How does a small protein grip a surface where leucines and aromatic rings lie beside charged side chains and exposed backbone? Greasy groups favor burial, while polar ones need new partners if they give up water. That was the problem posed by a mostly helical site on a DUF2811 domain-containing protein from Cyanophyceae. All structures and binding effects here were computed, and none were measured.

The target: MNTFVSILAEIPEELHESLANYLETHPNWDQDRVFTAALSLFLLQNGDQAKNYRSCARVYLETIFEQPF

The starting minibinder, 92 residues long: NSLEVKRSVELLDDGDTYIEFIVILEEDGVKYSLDLIKDFKGGASKEDIIGLYEVLILQLEAYYKHSKDEKVKKKILKEINEAKEELEKVKQ

Backbone model:
Amino acid sequence: MNTFVSILAEIPEELHESLANYLETHPNWDQDRVFTAALSLFLLQNGDQAKNYRSCARVYLETIFEQPF
Amino acid sequence: NSLEVKRSVELLDDGDTYIEFIVILEEDGVKYSLDLIKDFKGGASKEDIIGLYEVLILQLEAYYKHSKDEKVKKKILKEINEAKEELEKVKQ
């Protein structure tokens, strides 16, 4: 079963402008998908808890390819 | 279309372990990359290394399912098999 969590976060205005421009020119992407891809990638590349590597990688790859694997 | 794979696990003189798993798929003008570069101070645990190999294999399997190029798919499959063999050695 998939569960989702909503969070409130502040990002710099310059980053928000970049995000808005990206979404305008990439119709297959939305804000949730971008944040999911970015967060999972960051935690995979920078995290130090081996138990989370596999789940972060799966989320990232499924988000990038829009399909389970 | 192309597939580039680097698998490096290096034990450094100071006891640190440096791991560099780099996979780049370029297909039909689109580039996919997920680079795992880890520096484990004092050495990597078996669990760390196993986890990184599992991610590498998951990445390659995702690329295999995604790719529509039979030549690229054959290269991906070869890399999957090699990574699985290396993973089994780590588990021993």

The binder met the target with its third strand and first helix. Each design was made from the best one so far, the template, and compared with it.

The first design put tyrosine in place of Val55 and threonine in place of Leu58, both on the helix. Val55 had rested against the target's Leu44, Tyr53 and Ala57, and Leu58 against its Arg54 and Phe69. I'd call the pair a heavy loser for predicted binding. No reliable bound arrangement emerged. Tyrosine may have crowded a snug site, or threonine removed useful greasy surface, but neither was tried alone.

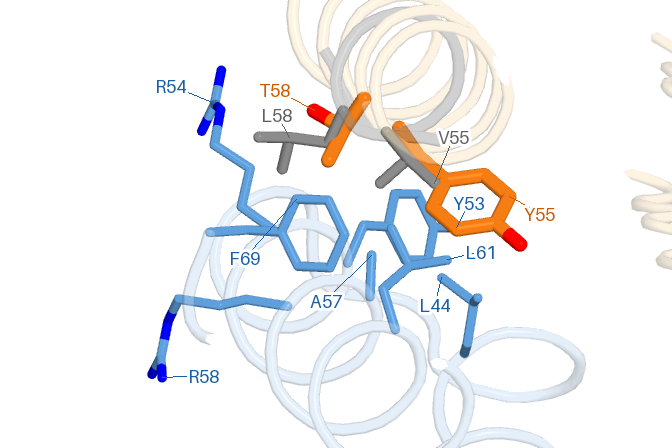
Tyrosine in place of Val55 and threonine in place of Leu58, with old side chains gray, new ones orange and target residues, including Leu44, Tyr53 and Phe69, blue. The close-ups each come from a single predicted structure, whose polar contacts are dashed; the description keeps to bonds found in a majority of the models.

Next came methionine in place of Tyr32, a strand residue touching the target's Ile64 and Phe65. With it introduced, predicted binding held steady. Methionine kept only the Phe65 contact, suggesting that reaching Ile64 mattered little.

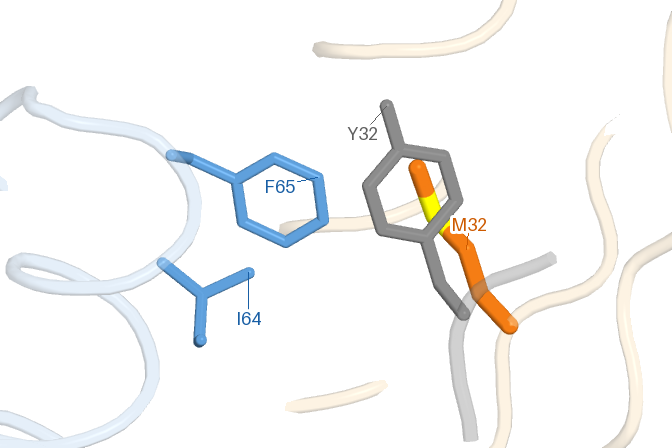
Methionine in place of Tyr32, beside target Ile64 and Phe65.

Leucine went in place of Lys38, a strand residue that hydrogen-bonded to the target's backbone at Leu44, Gln45 and Gly47 and leaned on its Gln45 and Tyr53. On assessment, this binder was predicted to underperform the template. Leucine retained only the packing against Gln45. Lysine's amino group can donate hydrogen bonds to carbonyls exposed at the end of a helix, and losing those bonds probably accounted for the decline.

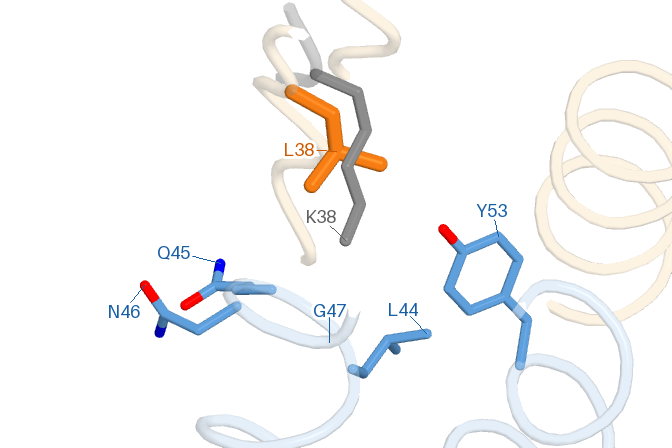
Leucine in place of Lys38, with target Leu44, Gln45, Gly47 and Tyr53.

Another design put tyrosine in place of Ile37, a strand residue that only grazed the target's Gln45. I'd call this neutral for predicted binding. The ring made no more of that contact, so its extra bulk apparently went unused.

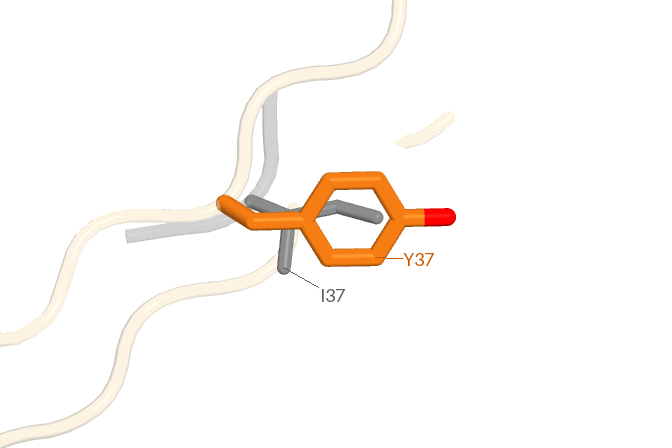
Tyrosine in place of Ile37, with no target residue near enough to show.

Valine in place of Ile37 shortened the same side chain near target Gln45. With this substitution, we saw level binding in the prediction. Valine had no consistent target contact, as might be expected of a peripheral position.

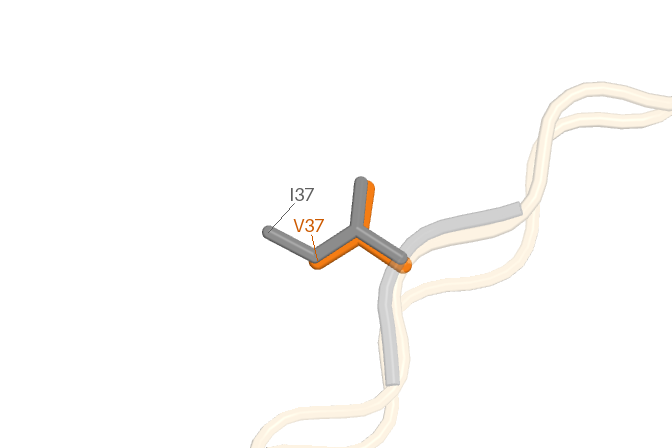
Valine in place of Ile37, with no target residue in range.

On the helix, tryptophan went in place of Glu47, which just brushed the target's Ala50. Once assessed, the binder was expected to perform like the template. Even this large ring only skimmed Ala50, probably burying too little surface to matter.

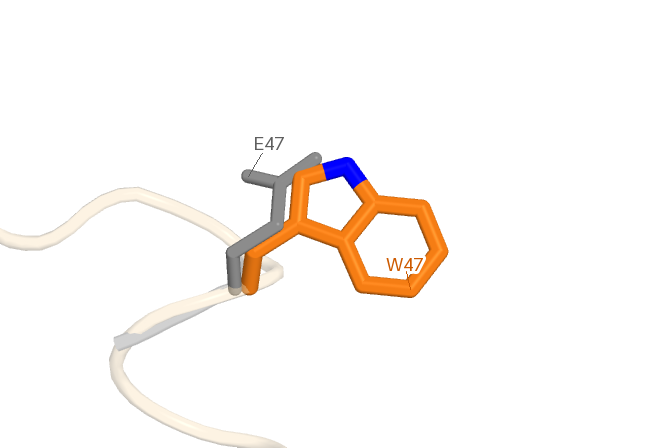
Tryptophan in place of Glu47, with no target residue close enough to draw.

Tyrosine in place of Glu47 offered target Ala50 a different ring. I'd call it neutral for modelled binding. The contact stayed faint, suggesting that an aromatic group had little to lie against here.

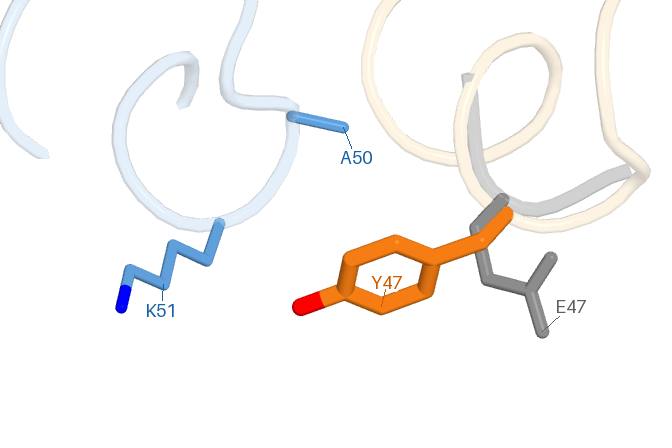
Tyrosine in place of Glu47, near target Ala50 and Lys51.

Farther along the helix, arginine went in place of Lys65, which lay against the target's Phe69. Introducing it left computed binding about the same. Arginine kept that contact, and the binder's Glu61 also reached Phe69. One long, positive side chain seemed to serve as well as another.

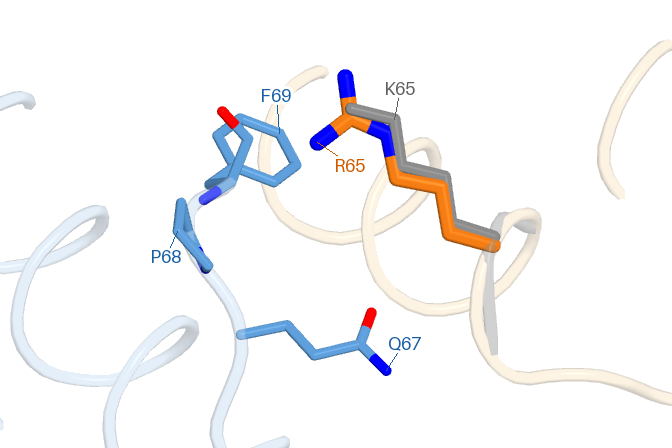
Arginine in place of Lys65, beside target Gln67, Pro68 and Phe69.

Isoleucine in place of Glu47 set a branched hydrocarbon where the acid had grazed target Ala50. In the computed assessment, the binder matched the template. Isoleucine scarcely met Ala50, so its greasiness presumably earned nothing.

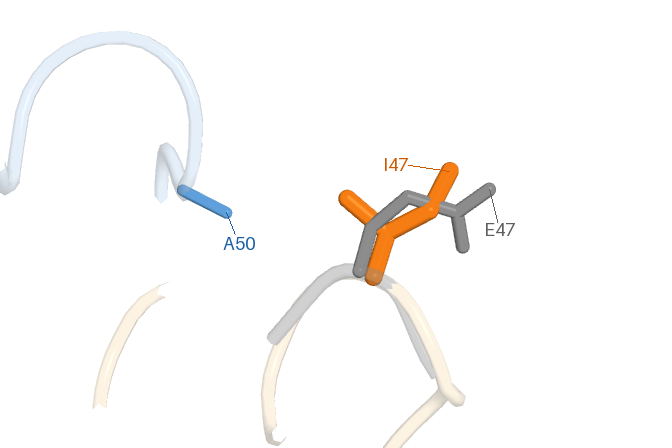
Isoleucine in place of Glu47, near target Ala50.

The next design combined isoleucine in place of Leu34 with proline in place of Glu47. Leu34, on the strand, had touched the target's Leu44 and Tyr60, while Glu47 skimmed its Ala50. I'd call the combination neutral for predicted binding. Isoleucine kept the old partners and added target Leu41 and Leu61, and proline stayed marginal. A wider set of contacts did not guarantee a better design.

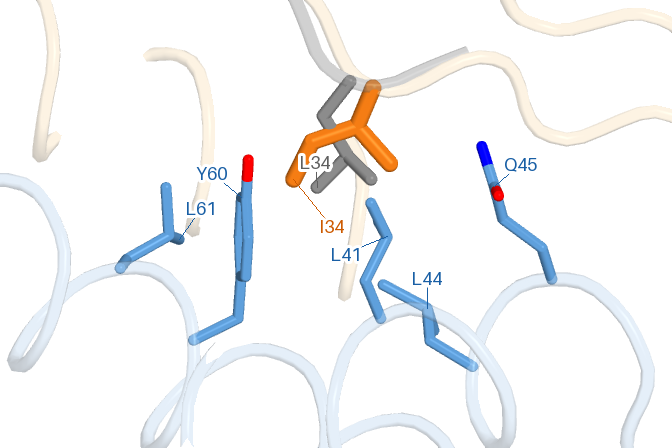
Isoleucine in place of Leu34, among target Leu41, Leu44, Tyr60 and Leu61.

Methionine in place of Lys65 removed a charge beside the target's Phe69. When it was introduced, modelled binding stayed steady. Methionine still met the ring, which suggested that the contact relied on lysine's hydrocarbon stem more than its charge.

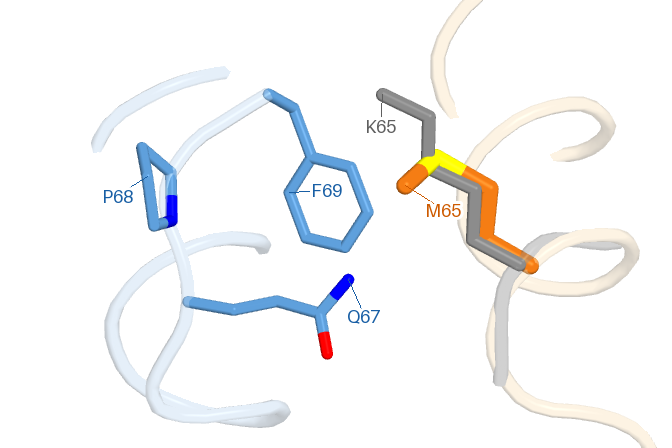
Methionine in place of Lys65, with target Gln67, Pro68 and Phe69.

Two helix substitutions followed: tyrosine in place of Gly51, which barely reached target Tyr53, and tyrosine in place of His66, which rested on target Phe65. Assessed together, they gave a binder predicted to fall short of the template. The new Tyr51 met the target's Ala50 and Lys51, while Tyr66 stayed on Phe65. A ring may have fitted poorly where glycine had been, although either substitution could have been responsible.

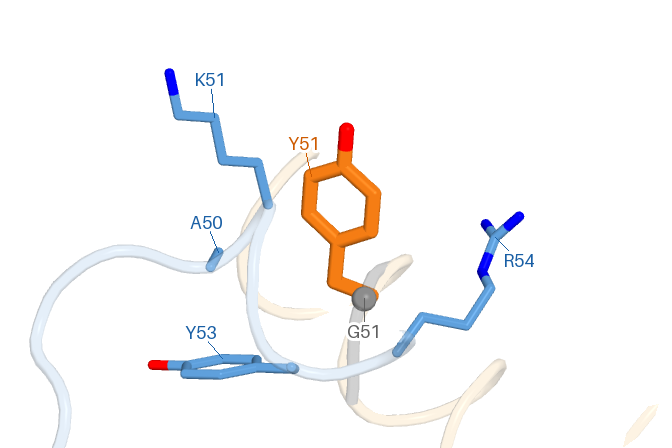
Tyrosine in place of Gly51, with target Ala50, Lys51, Tyr53 and Arg54.

With the starting design still the template, valine went in place of Leu36, a strand residue against the target's Leu44. I'd call this a winner for predicted binding, and it became the template. Valine kept the Leu44 contact. The binder's Leu58 shifted from target Arg54 and Phe69 to Ala57, Arg58 and Leu61, but it had also done so in neutral and losing designs, so the contacts did not explain the gain. Valine's preference for strands may have helped.

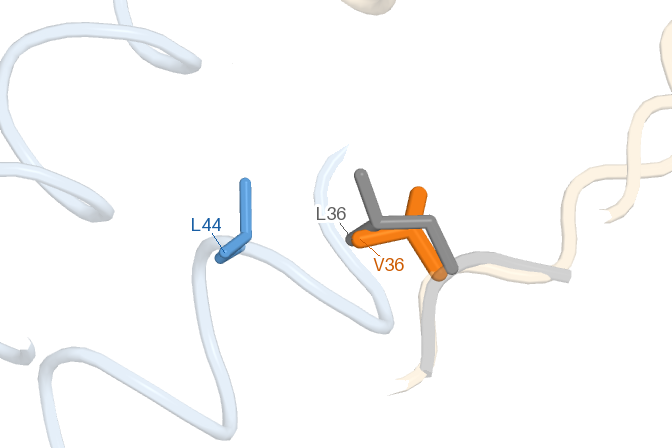
Valine in place of Leu36, against target Leu44.

Methionine then went in place of Ala62, a helix residue facing the target's Leu61, Phe65 and Phe69. With it introduced, we saw tighter predicted binding, and it was carried forward alongside Val36. Methionine kept those partners and extended to target Glu62 and Gln67, while the binder's Leu58 returned to its earlier contacts. The long, flexible side chain plausibly filled hydrophobic space that alanine had left open.

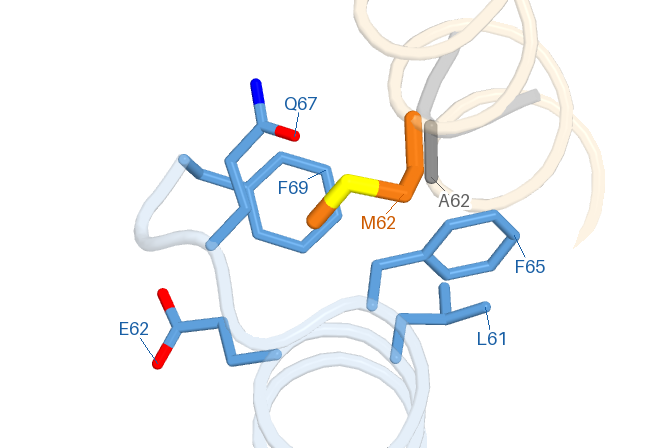
Methionine in place of Ala62, among target Leu61, Glu62, Phe65, Gln67 and Phe69.

Another design paired leucine in place of Lys38, the donor to the target's backbone, with phenylalanine in place of Tyr63, a helix residue on target Phe65. On assessment, the binder was predicted to trail the template badly. Phenylalanine preserved the ring contact, but leucine again gave up the hydrogen bonds and target Tyr53. That loss was the likelier cause, though removing tyrosine's hydroxyl could have contributed.

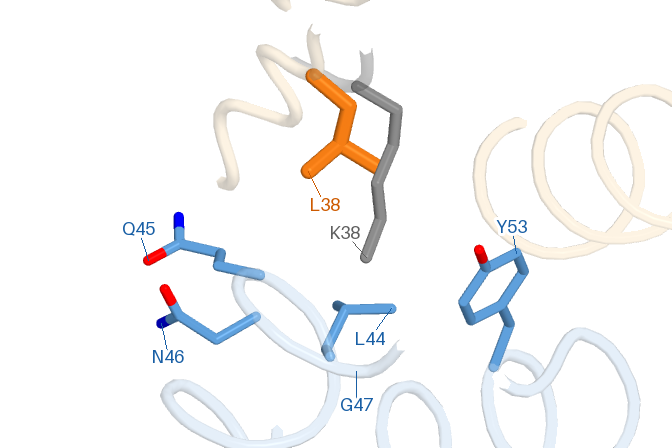
Leucine in place of Lys38, near target Leu44, Gln45, Gly47 and Tyr53.

Leucine in place of Lys38 was also combined with lysine in place of Met62, altering both the backbone-bonding residue and the one nestled among target Leu61, Phe65 and Phe69. I'd call this a loser for predicted binding by a wide margin. The binder could not be placed on the target with confidence. A charge among greasy neighbors may have compounded the loss of the hydrogen bond donor.

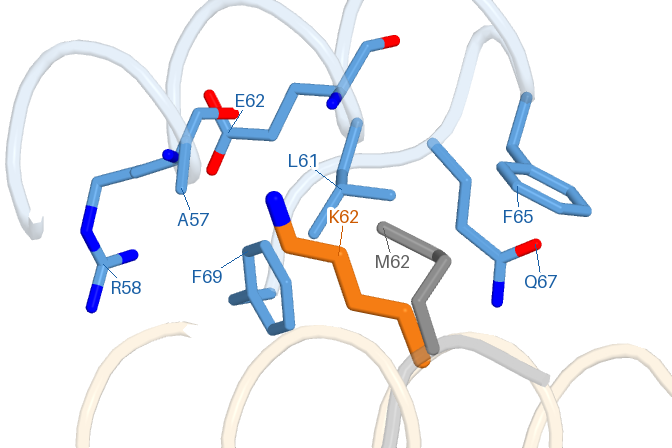
Lysine in place of Met62, overlaid on the earlier design's pose, with target Leu61, Phe65 and Phe69.

Methionine went in place of Tyr63, the ring resting on target Phe65. Once it was introduced, expected binding hardly moved. Methionine touched the same residue, so this contact apparently did not require an aromatic side chain.

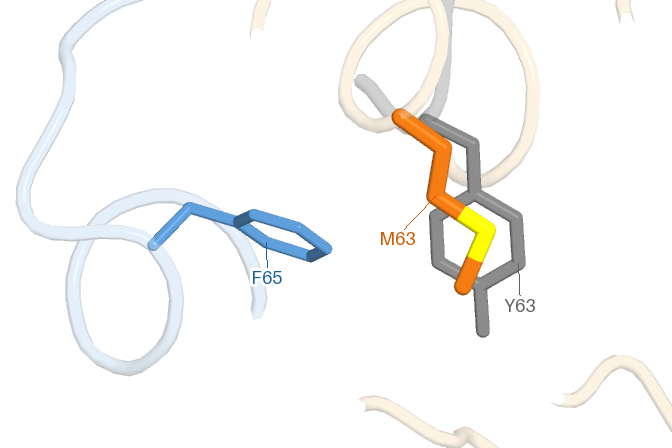
Methionine in place of Tyr63, beside target Phe65.

Threonine went in place of Lys65, which in this template touched the target's Gln67 and hydrogen-bonded to the backbone of its Pro68. When assessed, the binder was predicted to perform on a par with the template. Threonine kept Gln67 but lost the hydrogen bond, perhaps a cheap loss on a loop near the target's end.

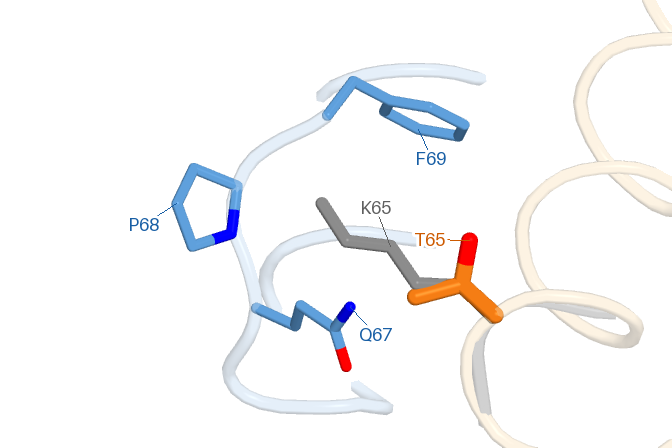
Threonine in place of Lys65, near target Gln67, Pro68 and Phe69.

The next design put valine in place of Ser8, on the first strand and without a lasting target contact, and threonine in place of Gln59, on the helix against target Leu61. I'd call the pair a winner for predicted binding, and both were kept. Val8 still made no regular contact and Thr59 still met Leu61, leaving the gain unexplained. Valine may have steadied the sheet, or threonine fitted more neatly, but neither was isolated.

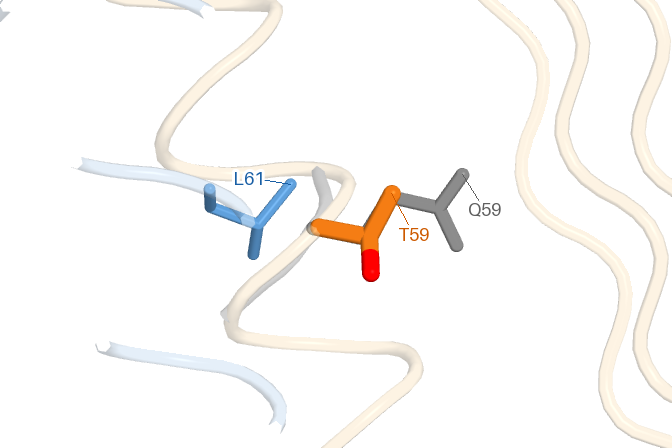
Threonine in place of Gln59, against target Leu61.

That design was the best overall. Carrying Val8, Val36, Thr59 and Met62, it had a confidently modelled interface and was predicted to bind far better than the start.

Its sequence: NSLEVKRVVELLDDGDTYIEFIVILEEDGVKYSLDVIKDFKGGASKEDIIGLYEVLILTLEMYYKHSKDEKVKKKILKEINEAKEELEKVKQ

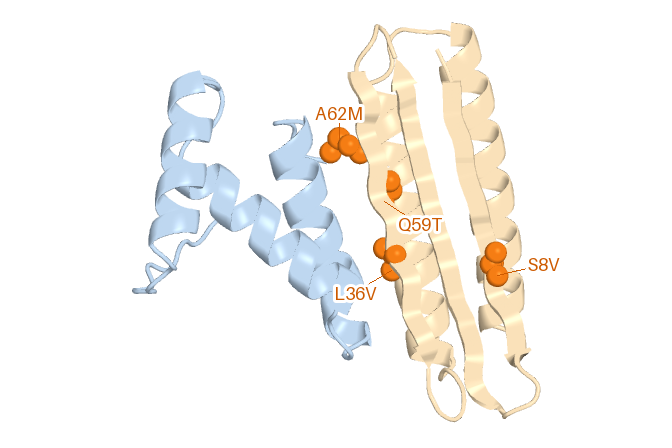
The final complex, with the target pale blue, the binder pale orange and side chains that differ from the start as orange spheres.

For this target, the predictions favored hydrophobic packing around a polar anchor. On the binder's strand, that meant Lys38 donating hydrogen bonds to the target's backbone, Asp35 bonding through its own backbone to target Gln45, and aliphatic residues at 34 and 36 covering target Leu44, with valine preferred at 36. On the helix, the best design kept Val55 and Leu58 and used a long, uncharged Met62 to reach among target Leu61, Phe65 and Phe69. Thr59 and Val8 were supported only as a pair.

Binder positions 32, 37, 47, 63 and 65 tolerated the single substitutions tried without benefiting. The predictions argued against replacing Lys38 with leucine and, less certainly because the substitutions came in pairs, against bulky rings at 51 or 55, threonine at 58, lysine at 62 and tyrosine at 66.